# Mutating a nanobody against a Halomonas lipoprotein

Target, a lipoprotein from Halomonas: MKALAGITIISAALLAGCESGDIKTAKETVASELRDPESAQFRNIIKTKENEWGVVTVCGEVNGKNSYGGYVGFQRFVNSPPSNRVYMEKSWLTFDDLWDDNCSNS

Starting nanobody, numbered sequentially: DVQLVESGGGLVQPGGSLRLSCAASESIFRPGLMAWYRQGPGEQRELVAVIRSDGSTLYADSVKGRFTISRDNAKNMVYLLMSNLRPEDTAVYYCNRHPLGPWGQGTQVTVSS

Predicted complex (target, then binder):
Amino acid sequence: MKALAGITIISAALLAGCESGDIKTAKETVASELRDPESAQFRNIIKTKENEWGVVTVCGEVNGKNSYGGYVGFQRFVNSPPSNRVYMEKSWLTFDDLWDDNCSNS
Amino acid sequence: DVQLVESGGGLVQPGGSLRLSCAASESIFRPGLMAWYRQGPGEQRELVAVIRSDGSTLYADSVKGRFTISRDNAKNMVYLLMSNLRPEDTAVYYCNRHPLGPWGQGTQVTVSS
């Protein structure tokens, strides 16, 4: 009696570090803004719920190396994938308002 | 439903003036901060002026002393009075609460000698 049936198990759930595609896209976009993208470190990453206009926002902190190989310190960022625009705490004049409105209640 | 309608743009000579208007839906306007942004040819959208619900304002250095932002809370309107316009002010101007979008169509301002 032959009872071999080939079972191909295709995992329908991709759990790439439990990250959504939006978080992955945002991290890539943010890293591309750094002087050394490959050095990027991330922490405290959150993704907001989709708002009434279909917009999702990724908020978090990023650190990267300067030209001397030293890390410059974490700063907050905001990105709404698939936009390629990144808002950084040290360069966006109304960053605190942006953060408070979009990141504090996620 | 996105309800941001910018108007008042046009072609103007250097040194001239324009008054831009922004009609915003209540859901966008009510949370407090409103701002004007602009995007020149080949440039990223940049912050121009901010007005908060308490009436405090913030201006980009490039426009201080020349532009005035104001708001009419009863009508959900924001305005940008632009004076002493220069060719570098040429851009599409947008209003929004946040720079994250969604965006209206914008209003073109062209300053040409």

The structures and binding effects here are a prediction model's presumably sensible estimates, and none was measured.

## Round 1: p.Arg52Tyr, p.Gly101Ala

With p.Arg52Tyr and p.Gly101Ala, the nanobody was far more likely to bind, by the model, and this became the parent sequence. In CDR2, Arg52 had formed a salt bridge with the target's helical Asp97, whereas tyrosine both hydrogen-bonded to it and rested against it. In CDR3, Ala101 reached the target's loop residue Trp53, which glycine had not steadily touched. Either gain may have outweighed the contacts lost elsewhere.

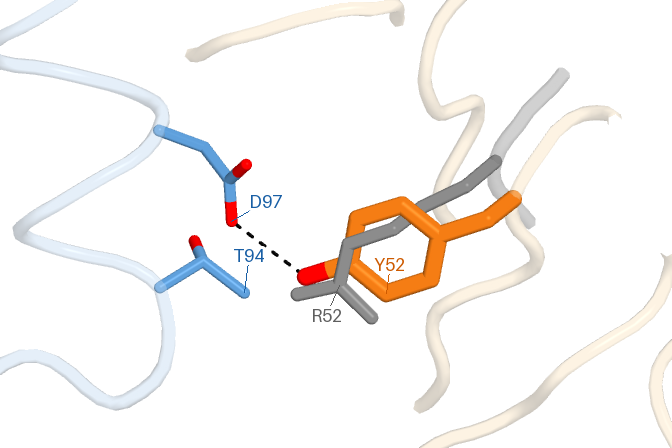
p.Arg52Tyr beside target Thr94 and Asp97, with the old side chain gray, the new one orange and the target blue. These views use one predicted model apiece and draw its polar contacts as dashes; some don't hold up in repeat predictions, and the text doesn't count them.

## Round 2: p.Leu33Arg, p.Leu58Lys

p.Leu33Arg and p.Leu58Lys left the modelled chance of binding about the same, so the parent stayed. Arg33 in CDR1 gave up leucine's contact with target Thr94 but made salt bridges to target Asp97 and Asp101. Meanwhile the nanobody's Arg97 lost its own bridge to Asp101, and Lys58 in CDR2 only grazed target Leu93. Gains and losses perhaps cancelled.

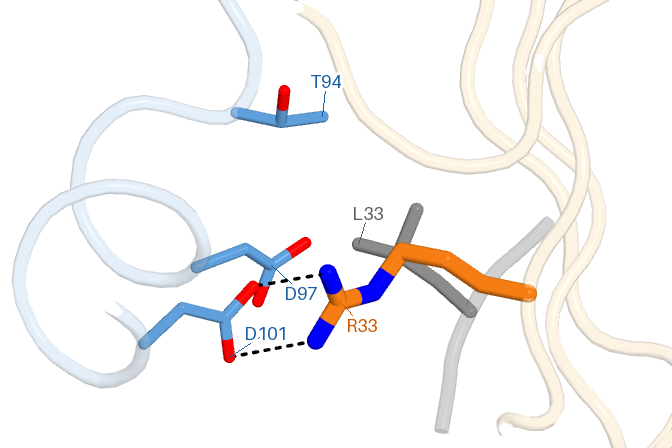
p.Leu33Arg with target Thr94, Asp97 and Asp101.

## Round 3: p.Tyr52Arg, p.Arg97Lys, p.Ala101Leu

Combining p.Tyr52Arg, p.Arg97Lys and p.Ala101Leu made binding far less likely in the model. Arg52 regained its salt bridge to target Asp97 at the cost of the ring's contact, and Leu101 still met target Trp53. The shorter Lys97 in CDR3 hardly reached target Asp101, so losing that bridge may have contributed.

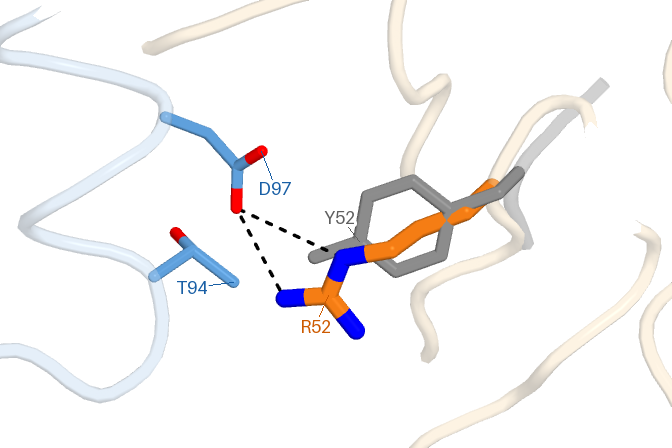
p.Tyr52Arg with target Thr94 and Asp97.

## Round 4: p.Ser27Pro, p.Leu100Val, p.Pro102Val

After p.Ser27Pro, p.Leu100Val and p.Pro102Val, the model judged binding much less likely and could not place the nanobody reliably. Ser27 in CDR1 had been peripheral. In CDR3, Pro102 had touched target Trp53, and Leu100 had nestled among target Thr57, Leu98 and Asn102, which valine may have been too short to reach.

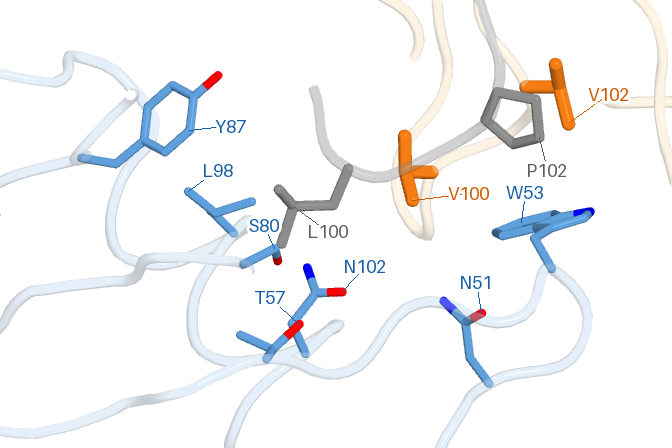
p.Leu100Val and p.Pro102Val overlaid on the parent's pose, near target Trp53, Thr57, Leu98 and Asn102.

## Round 5: p.Val50Ser, p.Tyr52Asn, p.Arg97Thr

The variant with p.Val50Ser, p.Tyr52Asn and p.Arg97Thr was predicted far less likely to bind, and its position was uncertain. The parent residues had engaged target Thr94, Asp97 and Asp101, respectively. Smaller, uncharged polar side chains plausibly sacrificed both close fit and charge pairing.

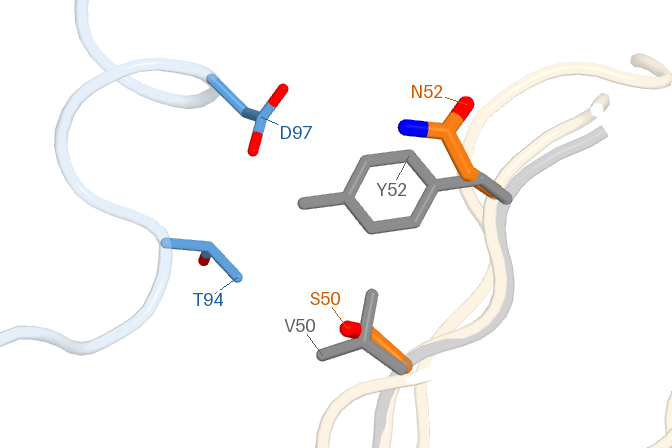
p.Tyr52Asn and p.Val50Ser on the parent's pose, with target Thr94 and Asp97.

## Round 6: p.Tyr52Phe, p.Pro99Ser, p.Leu100Thr

p.Tyr52Phe, p.Pro99Ser and p.Leu100Thr sharply lowered the predicted likelihood of binding, leaving no dependable complex. Phenylalanine lacks the hydroxyl suited to bonding with target Asp97. Pro99 in CDR3 had lain against target Tyr87, Trp92 and Leu98, and making both it and Leu100 polar probably suited that greasy surface poorly.

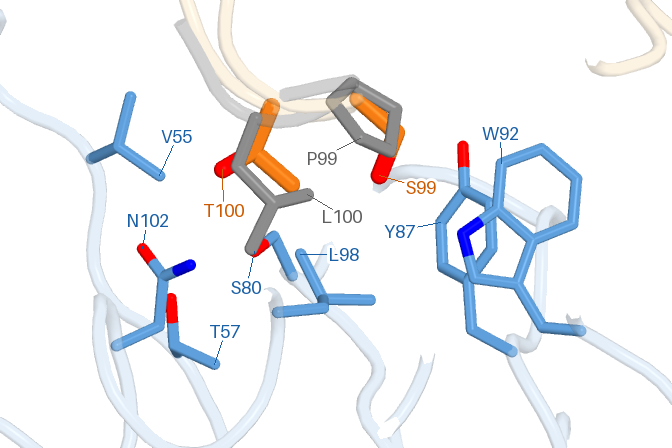
p.Leu100Thr and p.Pro99Ser on the parent's pose, near target Tyr87, Trp92, Leu98 and Asn102.

## Round 7: p.Arg30Val, p.Tyr52Gln

With p.Arg30Val and p.Tyr52Gln, binding was computed to be far less likely, and no trustworthy arrangement emerged. Arg30 in CDR1 had only brushed target Glu52 and Trp53. Glutamine can hydrogen-bond, but perhaps could not replace tyrosine's flat ring against target Asp97.

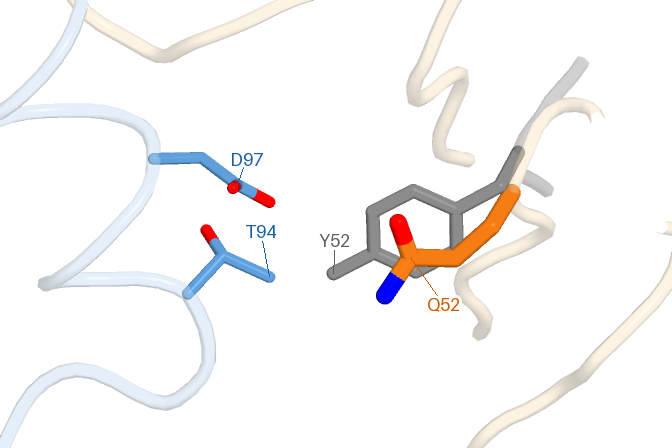
p.Tyr52Gln with target Thr94 and Asp97.

## Round 8: p.Leu58Phe, p.Arg97Met, p.Leu100Ile

A design carrying p.Leu58Phe, p.Arg97Met and p.Leu100Ile was much less likely to bind, by the model, which found no firm placement. Methionine could not keep the salt bridge to target Asp101. Phenylalanine's bulk near target Leu93, or isoleucine's different branching near target Leu98, may also have mattered.

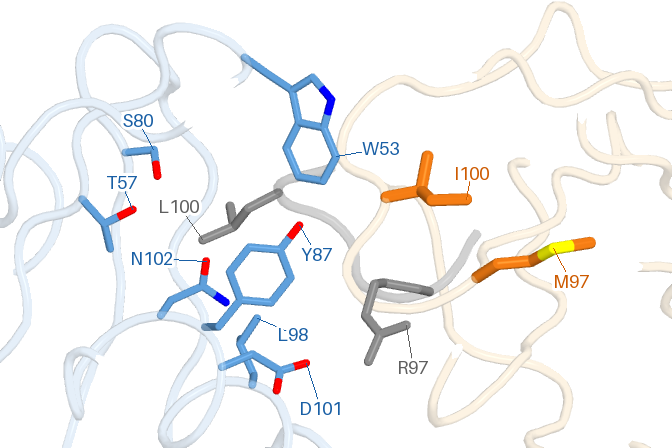
p.Leu100Ile and p.Arg97Met on the parent's pose, near target Thr57, Leu98, Asp101 and Asn102.

## Round 9: p.Ser27Asp, p.Leu33Ala

p.Ser27Asp with p.Leu33Ala made predicted binding far less likely and the docking unreliable. Alanine probably fell short of target Thr94 and Asp97, which leucine had touched, while Asp27 may have brought a like charge near target Glu52.

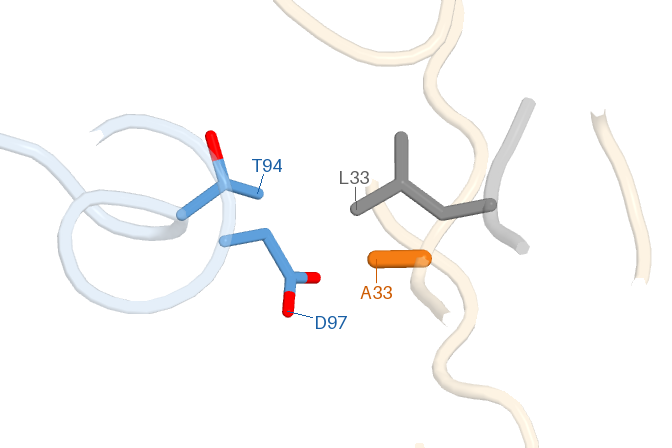
p.Leu33Ala with target Thr94 and Asp97.

## Round 10: p.Arg30Ala, p.Leu33Phe

For p.Arg30Ala and p.Leu33Phe, the model rated binding far less likely and settled on no clear orientation. Phenylalanine may have crowded target Thr94 and Asp97. As in round 7, however, a positive charge near target Glu52 was also removed.

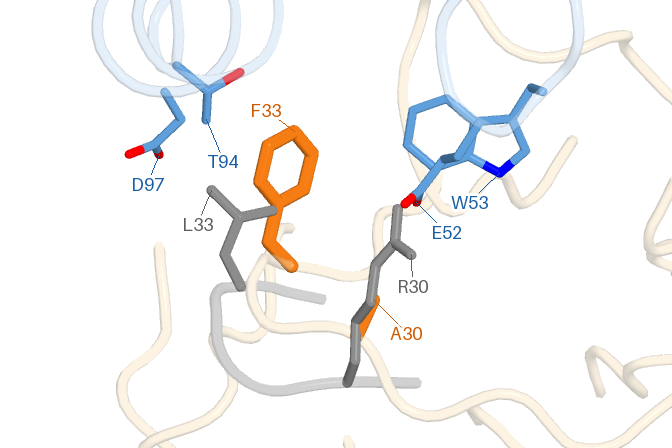
p.Leu33Phe and p.Arg30Ala with target Glu52, Trp53, Thr94 and Asp97.

## Round 11: p.Tyr52Leu, p.Leu58Gly, p.Pro102Tyr

Introducing p.Tyr52Leu, p.Leu58Gly and p.Pro102Tyr left the nanobody much less likely to bind in the prediction, with its placement unresolved. Leucine's side chain could not hydrogen-bond to target Asp97, glycine offered none to target Leu93, and tyrosine added bulk near target Trp53. Any of these could have hurt.

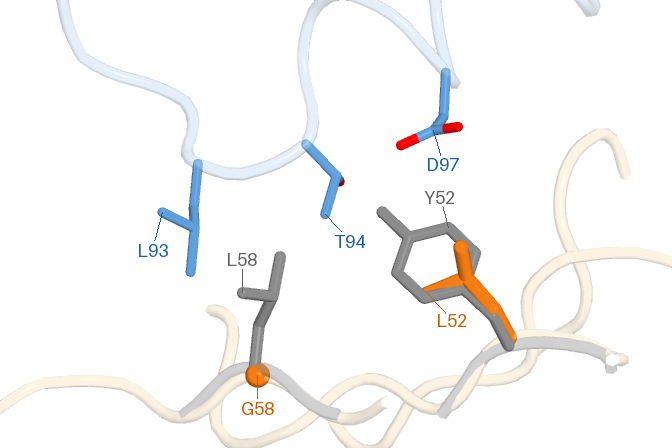
p.Tyr52Leu and p.Leu58Gly on the parent's pose, with target Leu93, Thr94 and Asp97.

## Round 12: p.Leu33His, p.His98Asn

p.Leu33His and p.His98Asn made the design more likely to bind, by the model, and it became the parent sequence. His33 stayed against target Asp97 but let go of Thr94. In CDR3, Asn98 traded histidine's contacts with target Leu98 and Asp101 for a hydrogen bond to target Asn102. These polar groups may have suited the helix's polar side chains, though neither was tested alone.

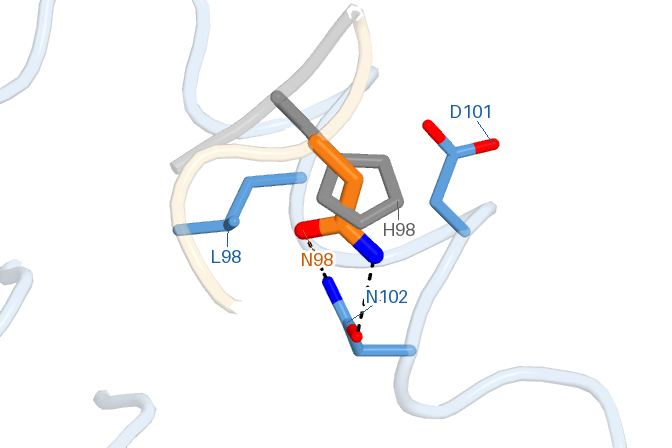
p.His98Asn with target Leu98, Asp101 and Asn102.

## Round 13: p.Arg97His, p.Pro99Leu, p.Ala101Leu

With p.Arg97His, p.Pro99Leu and p.Ala101Leu, the modelled chance of binding fell steeply and the complex was poorly defined. Mostly neutral histidine was an unlikely salt-bridge partner for target Asp101. The leucines may have distorted CDR3 where proline had met target Tyr87 and Leu98, and alanine had met Trp53.

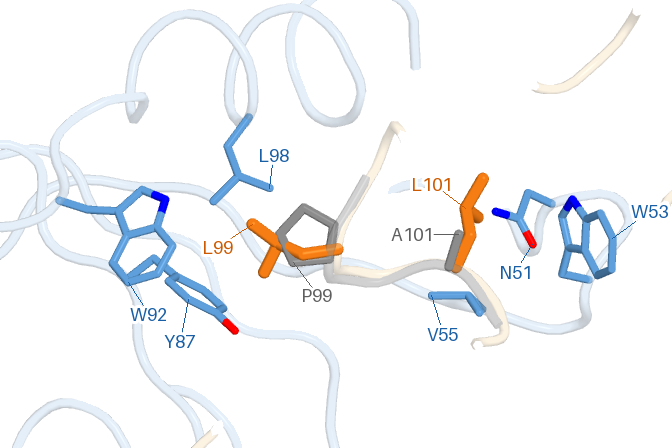
p.Pro99Leu and p.Ala101Leu near target Trp53, Tyr87 and Leu98.

## Round 14: p.Val50Thr, p.Tyr52Phe

The pair p.Val50Thr and p.Tyr52Phe was less likely to bind, according to the model. Thr50 in CDR2 kept valine's contact with target Thr94, while Phe52 lost the hydrogen bond and scarcely touched target Asp97. That suggested tyrosine's hydroxyl mattered, although threonine could have shared the blame.

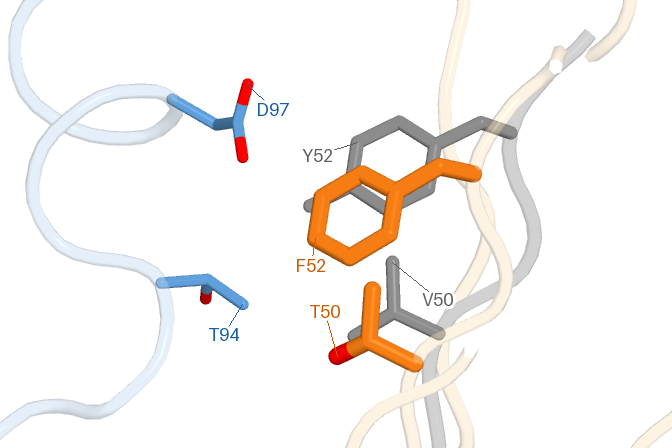
p.Tyr52Phe and p.Val50Thr with target Thr94 and Asp97.

## Round 15: p.Pro31Leu, p.Leu58Lys, p.Pro102Ser

Given p.Pro31Leu, p.Leu58Lys and p.Pro102Ser, the model found binding more likely, making this the parent sequence. Leu31 in CDR1 newly skimmed target Trp53, Lys58 still lay against target Leu93, and Ser102 dropped proline's contact with Trp53. The nanobody's Arg97 and Asn98 now touched that tryptophan, and its Leu100 reached target Val55. Removing the prolines perhaps let the loops settle closer.

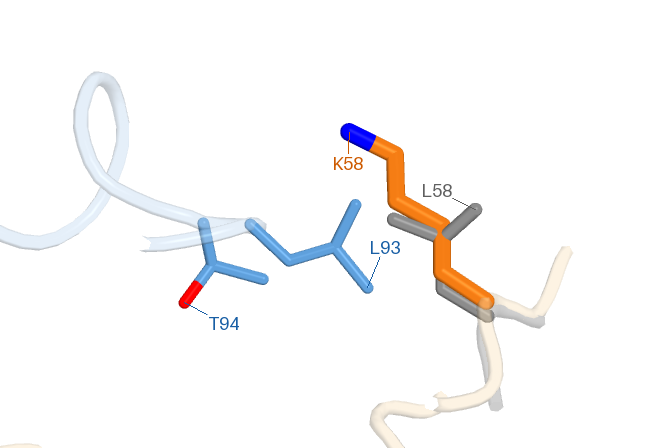
p.Leu58Lys with target Leu93 and Thr94.

## Round 16: p.Tyr59His, p.Asn98Asp, p.Leu100Phe

p.Tyr59His, p.Asn98Asp and p.Leu100Phe together were far less likely to bind, by the model, and gave no credible docking. Tyr59 in CDR2 had only grazed target Leu93. Asp98 put negative charge near an acidic helix, and phenylalanine may have overfilled leucine's place among target Val55, Ser80, Tyr87, Leu98 and Asn102.

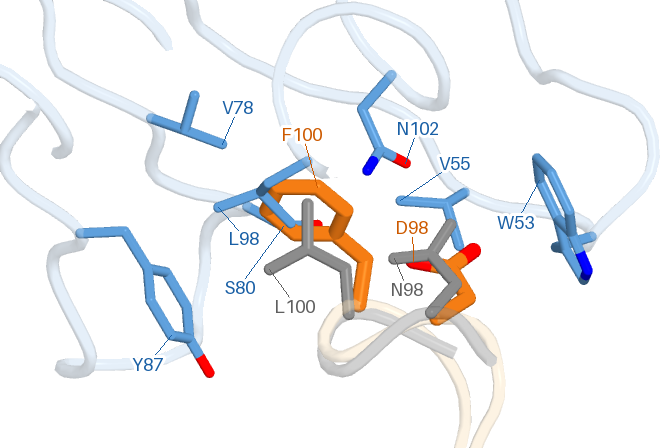
p.Leu100Phe and p.Asn98Asp on the parent's pose, near target Trp53, Val55, Tyr87, Leu98 and Asn102.

## Round 17: p.Val50Ile, p.Lys58Gly, p.Arg97Lys

Under p.Val50Ile, p.Lys58Gly and p.Arg97Lys, predicted binding became much less likely. Ile50 still touched target Thr94, and this time Lys97 kept the salt bridge to target Asp101. Gly58 lost hold of target Leu93, but His33 gained a hydrogen bond to Asp101, so the contacts did not fully explain the drop.

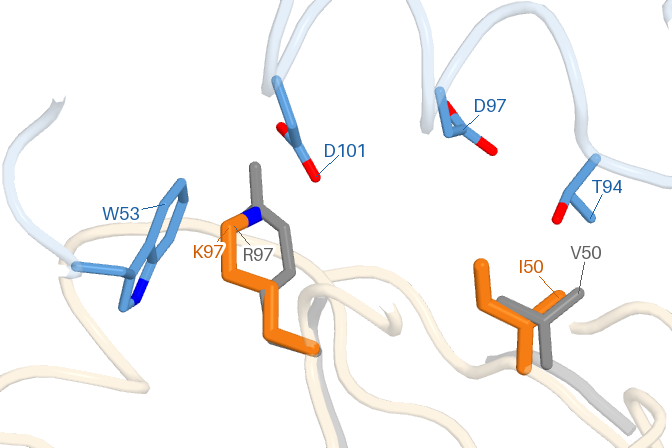
p.Arg97Lys and p.Val50Ile with target Trp53, Thr94, Asp97 and Asp101.

## Round 18: p.Lys58Leu, p.Asn98His, p.Ala101Gly

The reversions p.Lys58Leu, p.Asn98His and p.Ala101Gly made binding far less likely by the model, with no reliable placement. Asn98's bond to target Asn102 and Ala101's contact with target Trp53 were presumably lost. All three residues had been in the starting design, so their effect apparently depended on their neighbours.

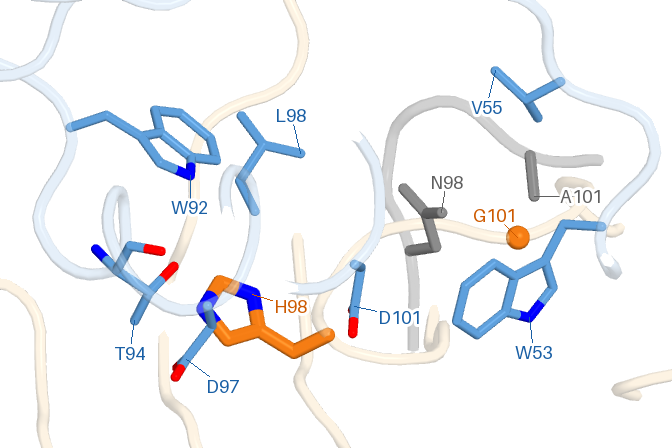
p.Asn98His and p.Ala101Gly on the parent's pose, near target Trp53, Leu98 and Asp101.

## Round 19: p.Leu31Met, p.Val50Ile, p.Tyr52Leu

With p.Leu31Met, p.Val50Ile and p.Tyr52Leu, the model considered binding much less likely. Met31 made no steady contact, and Ile50 stayed on target Thr94. Leu52 lost the hydrogen bond and hardly met target Asp97, a plausible cause, while contacts with target Arg85 and Ser80 also slipped.

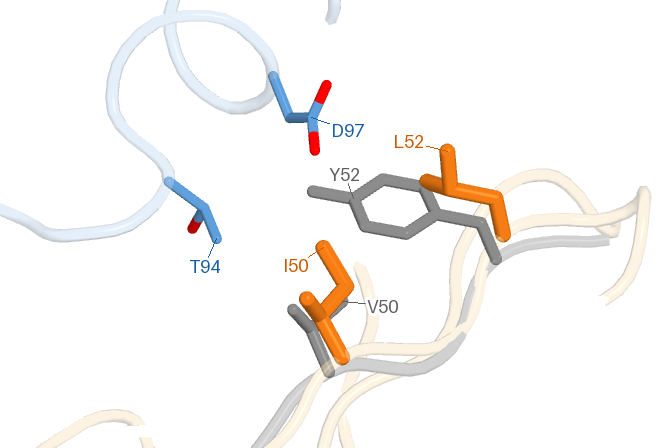
p.Val50Ile and p.Tyr52Leu with target Thr94 and Asp97.

## The resulting design

The best design carried the mutations from rounds 1, 12 and 15. It had a confidently modelled interface and was predicted far more likely to bind than the start.

Its sequence: DVQLVESGGGLVQPGGSLRLSCAASESIFRLGHMAWYRQGPGEQRELVAVIYSDGSTKYADSVKGRFTISRDNAKNMVYLLMSNLRPEDTAVYYCNRNPLASWGQGTQVTVSS

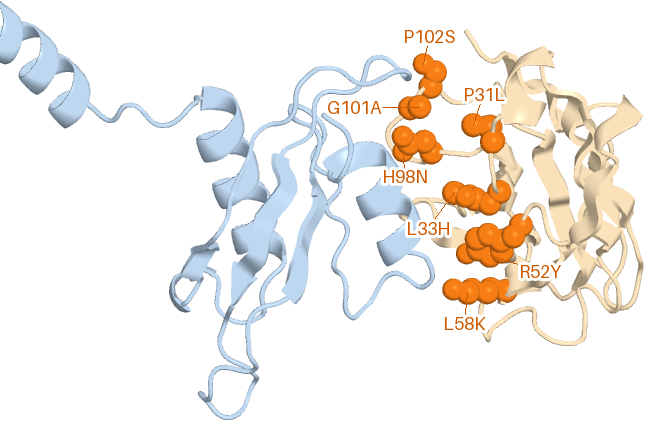
The final complex, target pale blue and nanobody pale orange, with side chains that differ from the start as orange spheres.

## What this target wants

Because mutations always came in groups, single-position preferences remain inferences. At the target's acidic helix, the predictions favored nanobody Tyr52 and His33 against Asp97, Arg97 paired with Asp101, and neutral Asn98 bonded to Asn102.

In CDR3 they favored Pro99 and Leu100 against target Tyr87 and Leu98, with a small Ala101 beside target Trp53. Val50 and the long side chain of Lys58 covered target Thr94 and Leu93. The untested framework residues Tyr37, Gln44, Arg45 and Leu47 held target Arg85 and the Trp92 to Thr94 loop.

The predictions argued against replacing the nanobody's Tyr52, Arg97, Pro99 or Leu100, even conservatively, and against glycine at 58, isoleucine at 50 or leucine at 101. Adding salt bridges to the helix was not in itself enough to improve predicted binding.